Changes to a minibinder against shikimate kinase

The binder covers a mixed surface on shikimate kinase from Marinilabiliaceae, where exposed hydrophobic side chains lie beside clusters of acidic and basic residues. It is a helical protein of 84 residues whose second helix makes most of the starting interface. All structures and binding effects here are computed predictions, with no experiment behind them.

Target: MTQRVYLIGFMGSGKSTLGRWLADTMEGWTFLDLDHFIENKFHKTIAQIFDEKGEQGFRQIEAMCLNEVSSFEKVIIGAGGGTPCFFDNMEVMNNSGLTIYLQLRPEVIYQRLQTSKTQRPLISGMQGIELLNFIKHKLSQREPYYLKAKLIADAENWKIVDFVKAIAKHS

Starting binder: GVDEKVDAAKDIFLETIAYFAKRNLALADSALDQYAYFDHRLDEAETDEEKERILRDMIKMQKKFLRMGGLAGSPFEKGLNKLE

Predicted starting complex, target first:
């Protein structure tokens, strides 16, 4: 019986919103944001941890915390976009629960990142296409890890009921 | 108000990431991960006081990336200074 569901995917994929809705829908389940768990355990923000220990130190802490939460029961875990790409983290998640990749097109991710409504001149003159191309590049580097998930979900079109059914089917 | 400052800081952050994407992929990669973290925290914030604290931390992190990328004193940093 499935006791842990891991939501993974690129930024802008809606992991936290979906995770909270799933936990509210699935009786007895709770949502755990991995970044919040880290912050509570160390009494520091992620930004403070990065500042003090750099990325390598943060990723080591993240992997340790992931191993800890992998034994929690009836939990929906929202992992950061980079989490699956380091150490054996994808294996830890796949061996301890159901992994769901929230797949989005890079164009949709790009649109979701642009939240400003104010027209402002670009400081550097940089075009939005450069950011979109970087998102495509970064996704191409990360997606091979995400595709190791047990379930690939169309995050653009799936509704909460689709996720609940898929989780039940995999249990 | 604080929402306008947040939007401006986010725009500068995304421009900085785009700039690094053409020059230093590892730096762009780290910066985008930090952008995602701050964007998420700003979406969770319920008060202007929380947003102000997150904004200050985000600007501090942006300035760190700018120094790492050789952009101290750049238009990016000057833009951030106006938001403090």
């Amino acid at each position: 019986m499935t006791q842990r569901v891991y939501l993974i995917g690129f930024m802008g994929s809606g992991k936290s919103t979906l995770g909270r809705w799933l936990a509210d829908t699935m009786e007895g389940w709770t949502f755990l944001d991995l970044d919040h768990f880290i912050e509570n355990k160390f009494h520091k923000t992620i930004a403070q941890i990065f500042d003090e220990k750099g990325e390598q130190g943060f990723r080591q802490i993240e992997a340790m915390c992931l191993n800890e939460v992998s034994s929690f029961e009836k939990v929906i875990i929202g992992a950061g976009g980079g989490t699956p790409c380091f150490f054996d983290n994808m294996e830890v998640m796949n061996n301890s629960g159901l992994t769901i990749y929230l797949q989005l097109r890079p164009e949709v991710i790009y649109q979701r990142l642009q939240t400003s409504k104010t027209q402002r001149p670009l400081i550097s003159g940089m075009q939005g296409i450069e950011l979109l191309n970087f998102i495509k590049h970064k996704l191409s580097q990360r997606e091979p890890y995400y595709l190791k998930a047990k379930l690939i979900a169309d995050a653009e079109n799936w509704k909460i009921v689709d996720f609940v059914k898929a989780i039940a089917k995999h249990s | 108000g604080v929402d306008e400052k947040v939007d401006a800081a986010k725009d500068i952050f995304l421009e900085t990431i785009a700039y690094f994407a053409k020059r230093n992929l590892a730096l762009a990669d780290s910066a985008l991960d930090q952008y995602a973290y701050f964007d998420h925290r700003l979406d969770e914030a319920e008060t202007d006081e929380e947003k102000e604290r997150i904004l200050r931390d985000m600007i501090k992190m942006q300035k760190k990336f700018l120094r790492m990328g050789g952009l101290a004193g750049s238009p990016f940093e000057k833009g951030l200074n106006k938001l403090e």

Each step changes the incumbent, the best binder so far, and is judged against it.

1. A18L+Y35R. Binder A18 grazes target M126, E130 and L131, while Y35 lies against target L113 and hydrogen-bonds to its backbone. The pair ranks worse. Leucine reaches target L131 and F134, and arginine keeps the hydrogen bond but loses the packing. Losing the aromatic ring may outweigh the leucine's new contacts, though the two effects cannot be separated.

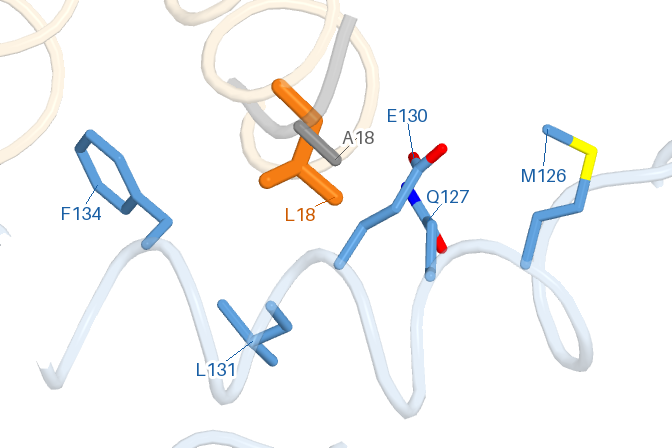
A18L near target M126, E130, L131 and F134, with the old side chain gray, the new one orange and target residues blue. The close-ups each come from a single predicted structure, whose polar contacts are dashed; some don't hold up in repeat predictions, and the text doesn't count them.

2. L14I. On the first helix, binder L14 rests against target L131. The calculation disfavors the change. Isoleucine only brushes target L113 and L131, and binder E15 loses its packing with target I123. Branching closer to the backbone probably fits this spot less well, despite equal size.

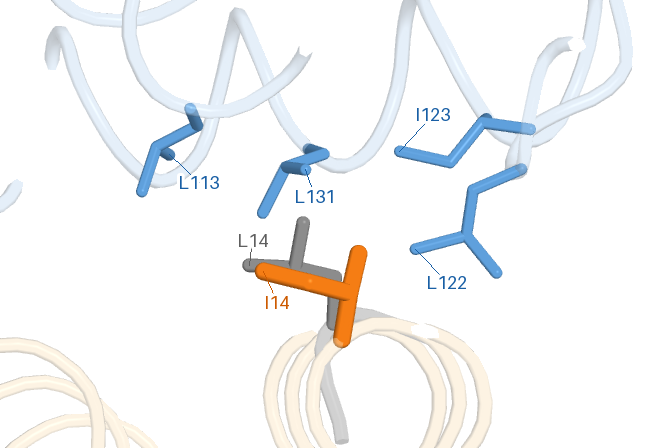
L14I among target L113, L122, I123 and L131.

3. L25M+A36L. Binder L25 covers target F134 and H137, and A36 sits on target M11. This design ranks worse. Methionine keeps the same partners, while the new leucine adds target F10 and L113, and the binder shifts on the surface. The bulk at 36 may be levering it out of place.

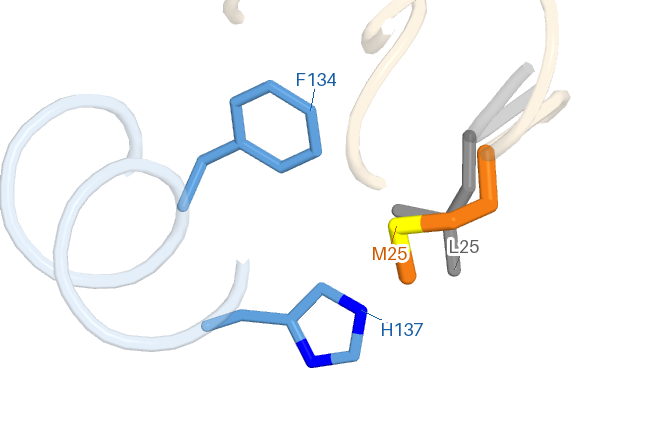
L25M beside target F134 and H137.

4. A31M+G79A. Binder A31 has no lasting contact with the target, and G79 only skims target I123. The ranking is essentially unchanged, so the incumbent stays. Neither replacement engages the target any further, which probably explains the indifference.

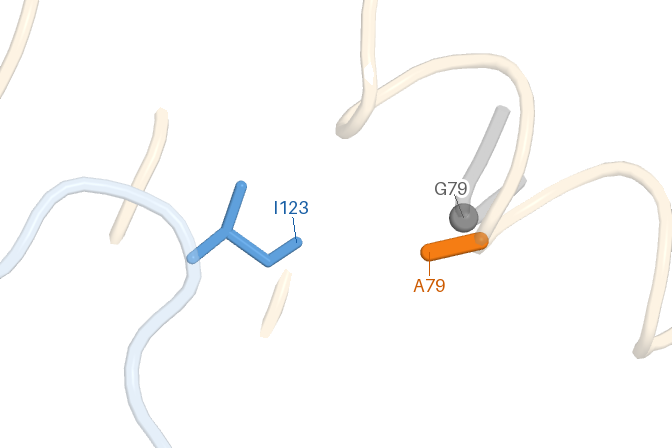
G79A near target I123.

5. A18Y+R41S. Binder A18 lies lightly against target M126, E130 and L131, and R41 forms a salt bridge with target E39. The result ranks far worse. Tyrosine settles on target L131 as binder L14 loses it, and serine makes no steady contact. The ring may displace a useful neighbor, although the missing salt bridge could also contribute.

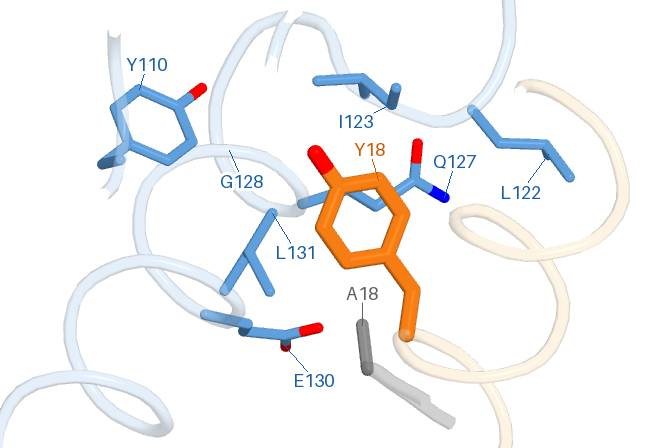
A18Y among target residues including I123, Q127, E130 and L131.

6. D29W+D33G+F76L. Binder D29 pairs with target K138, binder D33 forms salt bridges with target R59, K138 and R142, and binder F76 touches target S124. The combination is disfavored. Tryptophan spreads over target F134, K138, Q141 and R142, but glycine gives up the salt bridges and leucine finds no steady partner. Removing the carboxylate from this basic cluster is a plausible cost, though not an isolated one.

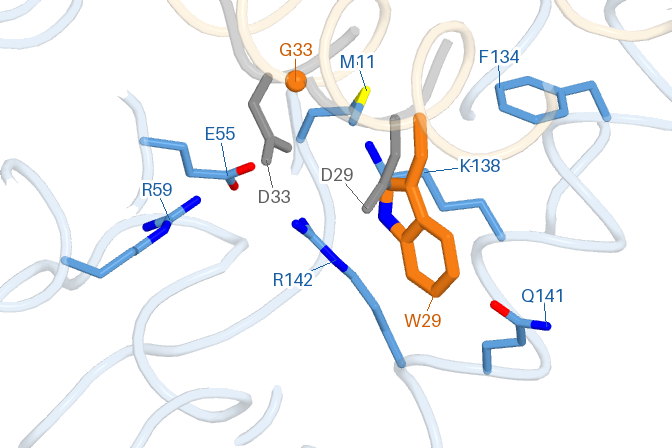
D29W+D33G with target residues including R59, F134, K138 and R142.

7. L25A+Y35D+M61F. Binder L25 contacts target F134 and H137, Y35 meets target L113, and M61 meets target A47. Together the changes rank far worse. Alanine and aspartate retain only glancing contacts, and phenylalanine has no stable one. Losing nonpolar packing at separate parts of the interface is the likely cause.

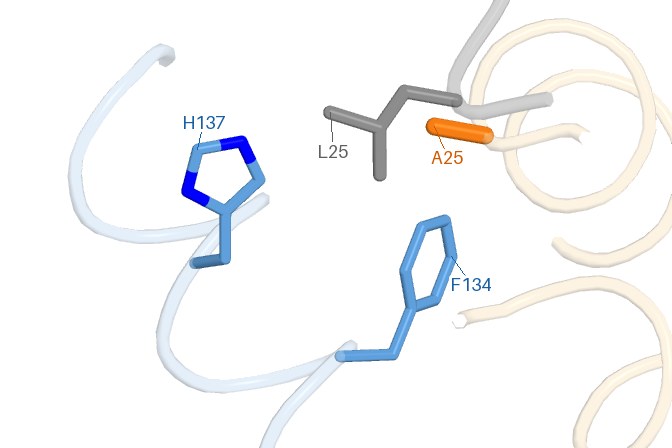
L25A beside target F134 and H137.

8. D11E. Binder D11 has no regular partner on the target. The calculation finds little to choose between the two, and the starting design remains the incumbent. Glutamate just reaches target T115, T118 and R120, apparently too loosely to matter.

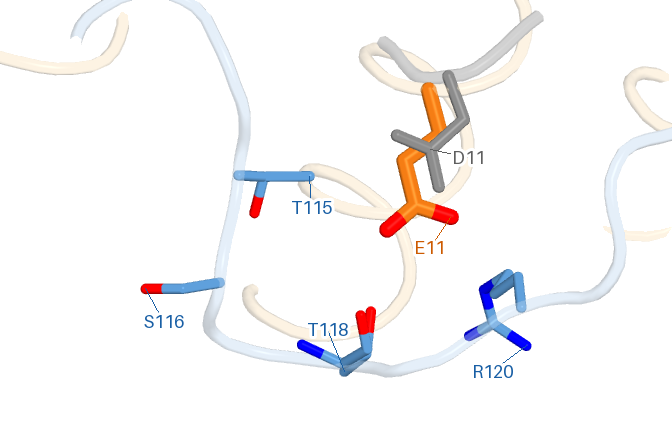
D11E near target T115, S116, T118 and R120.

9. D29S. Binder D29 engages target K138 through packing, a backbone hydrogen bond and a salt bridge. Serine ranks better and enters the incumbent. It keeps the packing and backbone bond, and its hydroxyl hydrogen-bonds to the lysine. Elsewhere, binder D11 and A18 pick up target Q127, while binder R41 loses target E39. A small neutral group may be cheaper to desolvate here, with binder D33 nearby to balance the charge.

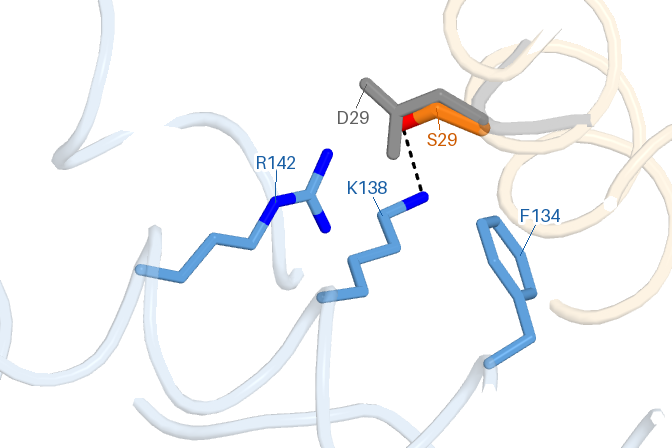
D29S with target F134, K138 and R142.

10. L32A+K64F. Binder L32 lies against target M11 and F134, and K64 forms a salt bridge with target D51. The calculation strongly disfavors the pair. Alanine keeps the same neighbors, phenylalanine trades the salt bridge for contact with target F50, and binder Y35, Y37 and E44 lose hydrogen bonds to the target. Less hydrophobic bulk, the lost charge pair or both may unsettle the second helix.

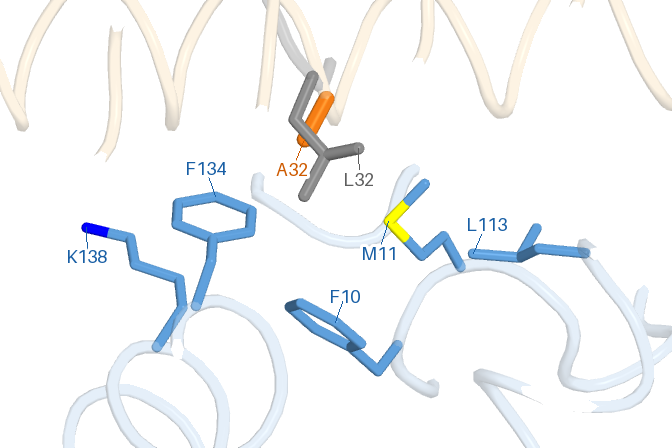
L32A among target F10, M11, L113, F134 and K138.

11. E44K. Binder E44 hydrogen-bonds to target H36 and sits near the like charge of target D33. Reversing the charge ranks worse. Lysine forms a salt bridge with that aspartate, but the histidine bond disappears, as does the bond from binder H40 to target S16. The existing polar network seems worth more than the new pairing, and nearby target R20 may also prefer an acid.

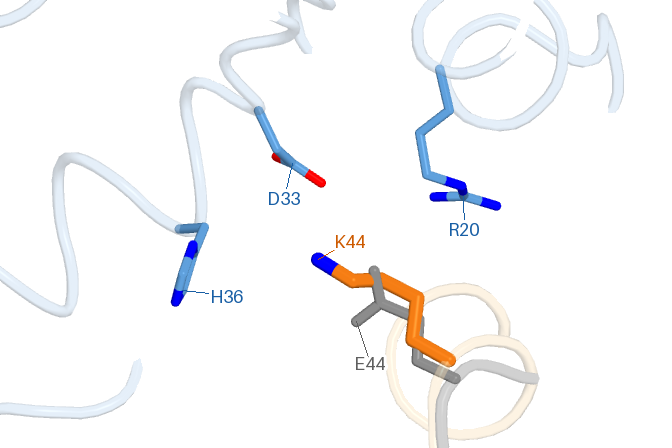
E44K with target R20, D33 and H36.

12. L25D+A28I. Binder L25 and A28 both rest on target F134. This variant ranks far worse. Aspartate leaves the ring for a salt bridge with target K138, isoleucine stays on it, and binder Y35 loses its hold on target L113. Both charge and added bulk may be unwelcome around this aromatic side chain.

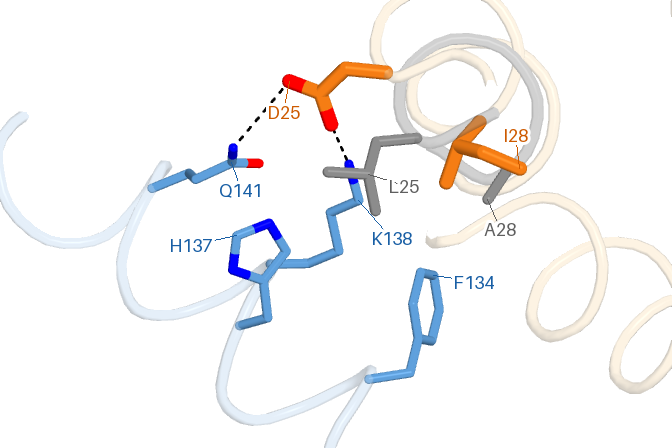
L25D+A28I near target F134, H137, K138 and Q141.

13. A28L. The methyl group of binder A28 lies against target F134. The change is strongly disfavored. Leucine makes no steady target contact, and the first helix changes partners, with binder E15 losing target L122 and I123. Consistent with the previous step, there appears to be room at 28 only for a small side chain.

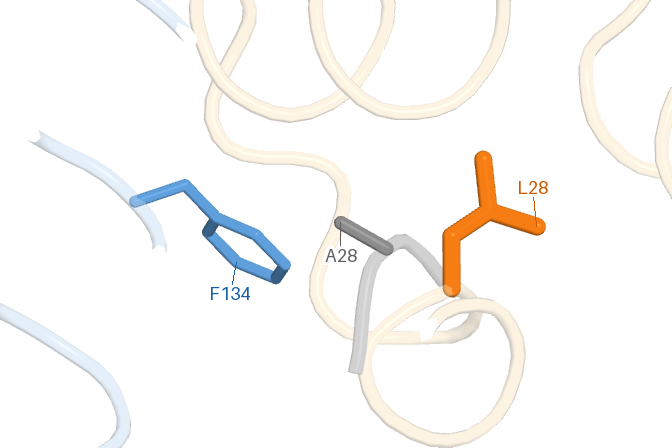
A28L beside target F134.

14. D57L+F76R. Binder D57 grazes target T45, and F76 leans on target I123. The calculation favors the pair, which joins D29S in the incumbent. Leucine still only grazes target T45, and arginine merely brushes target Q127. Along the first helix, binder D3, D7 and K10 gain contacts with target K117, L122 and T115, respectively, while binder D11 and E15 lose hydrogen bonds. The changed residues' own contacts do not explain the gain.

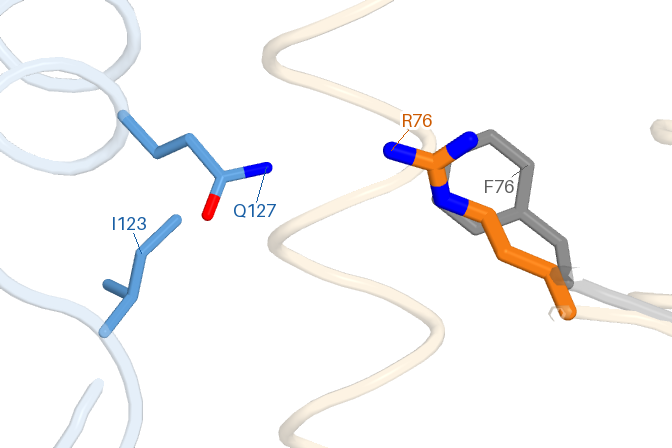
F76R near target I123 and Q127.

15. D11E+L42F+L57E. Binder D11 now skims target L122, L42 has no steady partner, and L57 lightly touches target T45. The design ranks better and becomes the incumbent. Binder E57 hydrogen-bonds to target T45 and lies against it and target A47, whereas E11 and F42 make only marginal contacts. Position 57 is the likeliest contributor, since glutamate offers both reach and a hydrogen-bond acceptor, but that change is not tested alone.

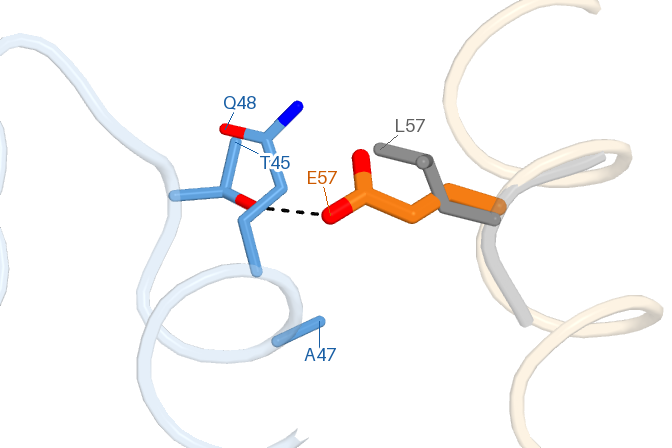
L57E with target T45, A47 and Q48.

The best design carries D11E+D29S+L42F+D57E+F76R. It ranks far better than the start, and its interface is predicted with confidence.

Final binder: GVDEKVDAAKEIFLETIAYFAKRNLALASSALDQYAYFDHRFDEAETDEEKERILREMIKMQKKFLRMGGLAGSPREKGLNKLE

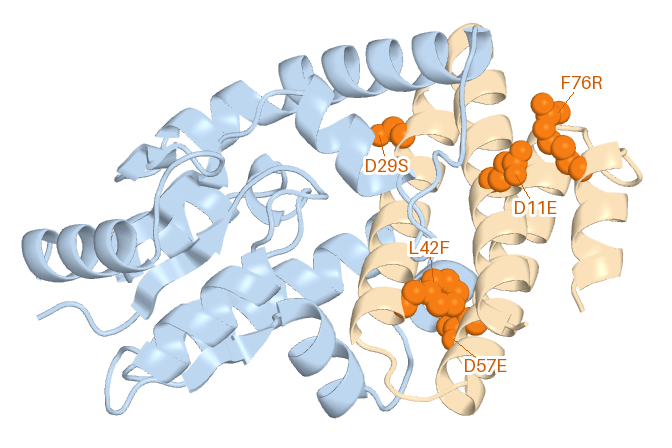
The final complex, with the target pale blue, the binder pale orange and side chains that differ from the start as orange spheres.

The predictions favor a close nonpolar fit over target M11, L113, L131 and F134. On the binder, that means leucine at 14 and alanine at 28, each supported by a single change. Combined changes suggest, less firmly, keeping leucines at 25 and 32, tyrosine at 35 and small residues at 18 and 36.

On the polar surface, they favor serine at binder 29 against target K138 and glutamate at 44 beside target H36 and R20. More tentatively, they favor aspartate at binder 33 facing the basic cluster, glutamate at 57 reaching target T45 and lysine at 64 opposite target D51. For predicted binding, avoid crowding target F134, stripping away the hydrophobic cover around it, or gaining a salt bridge at the expense of established hydrogen bonds.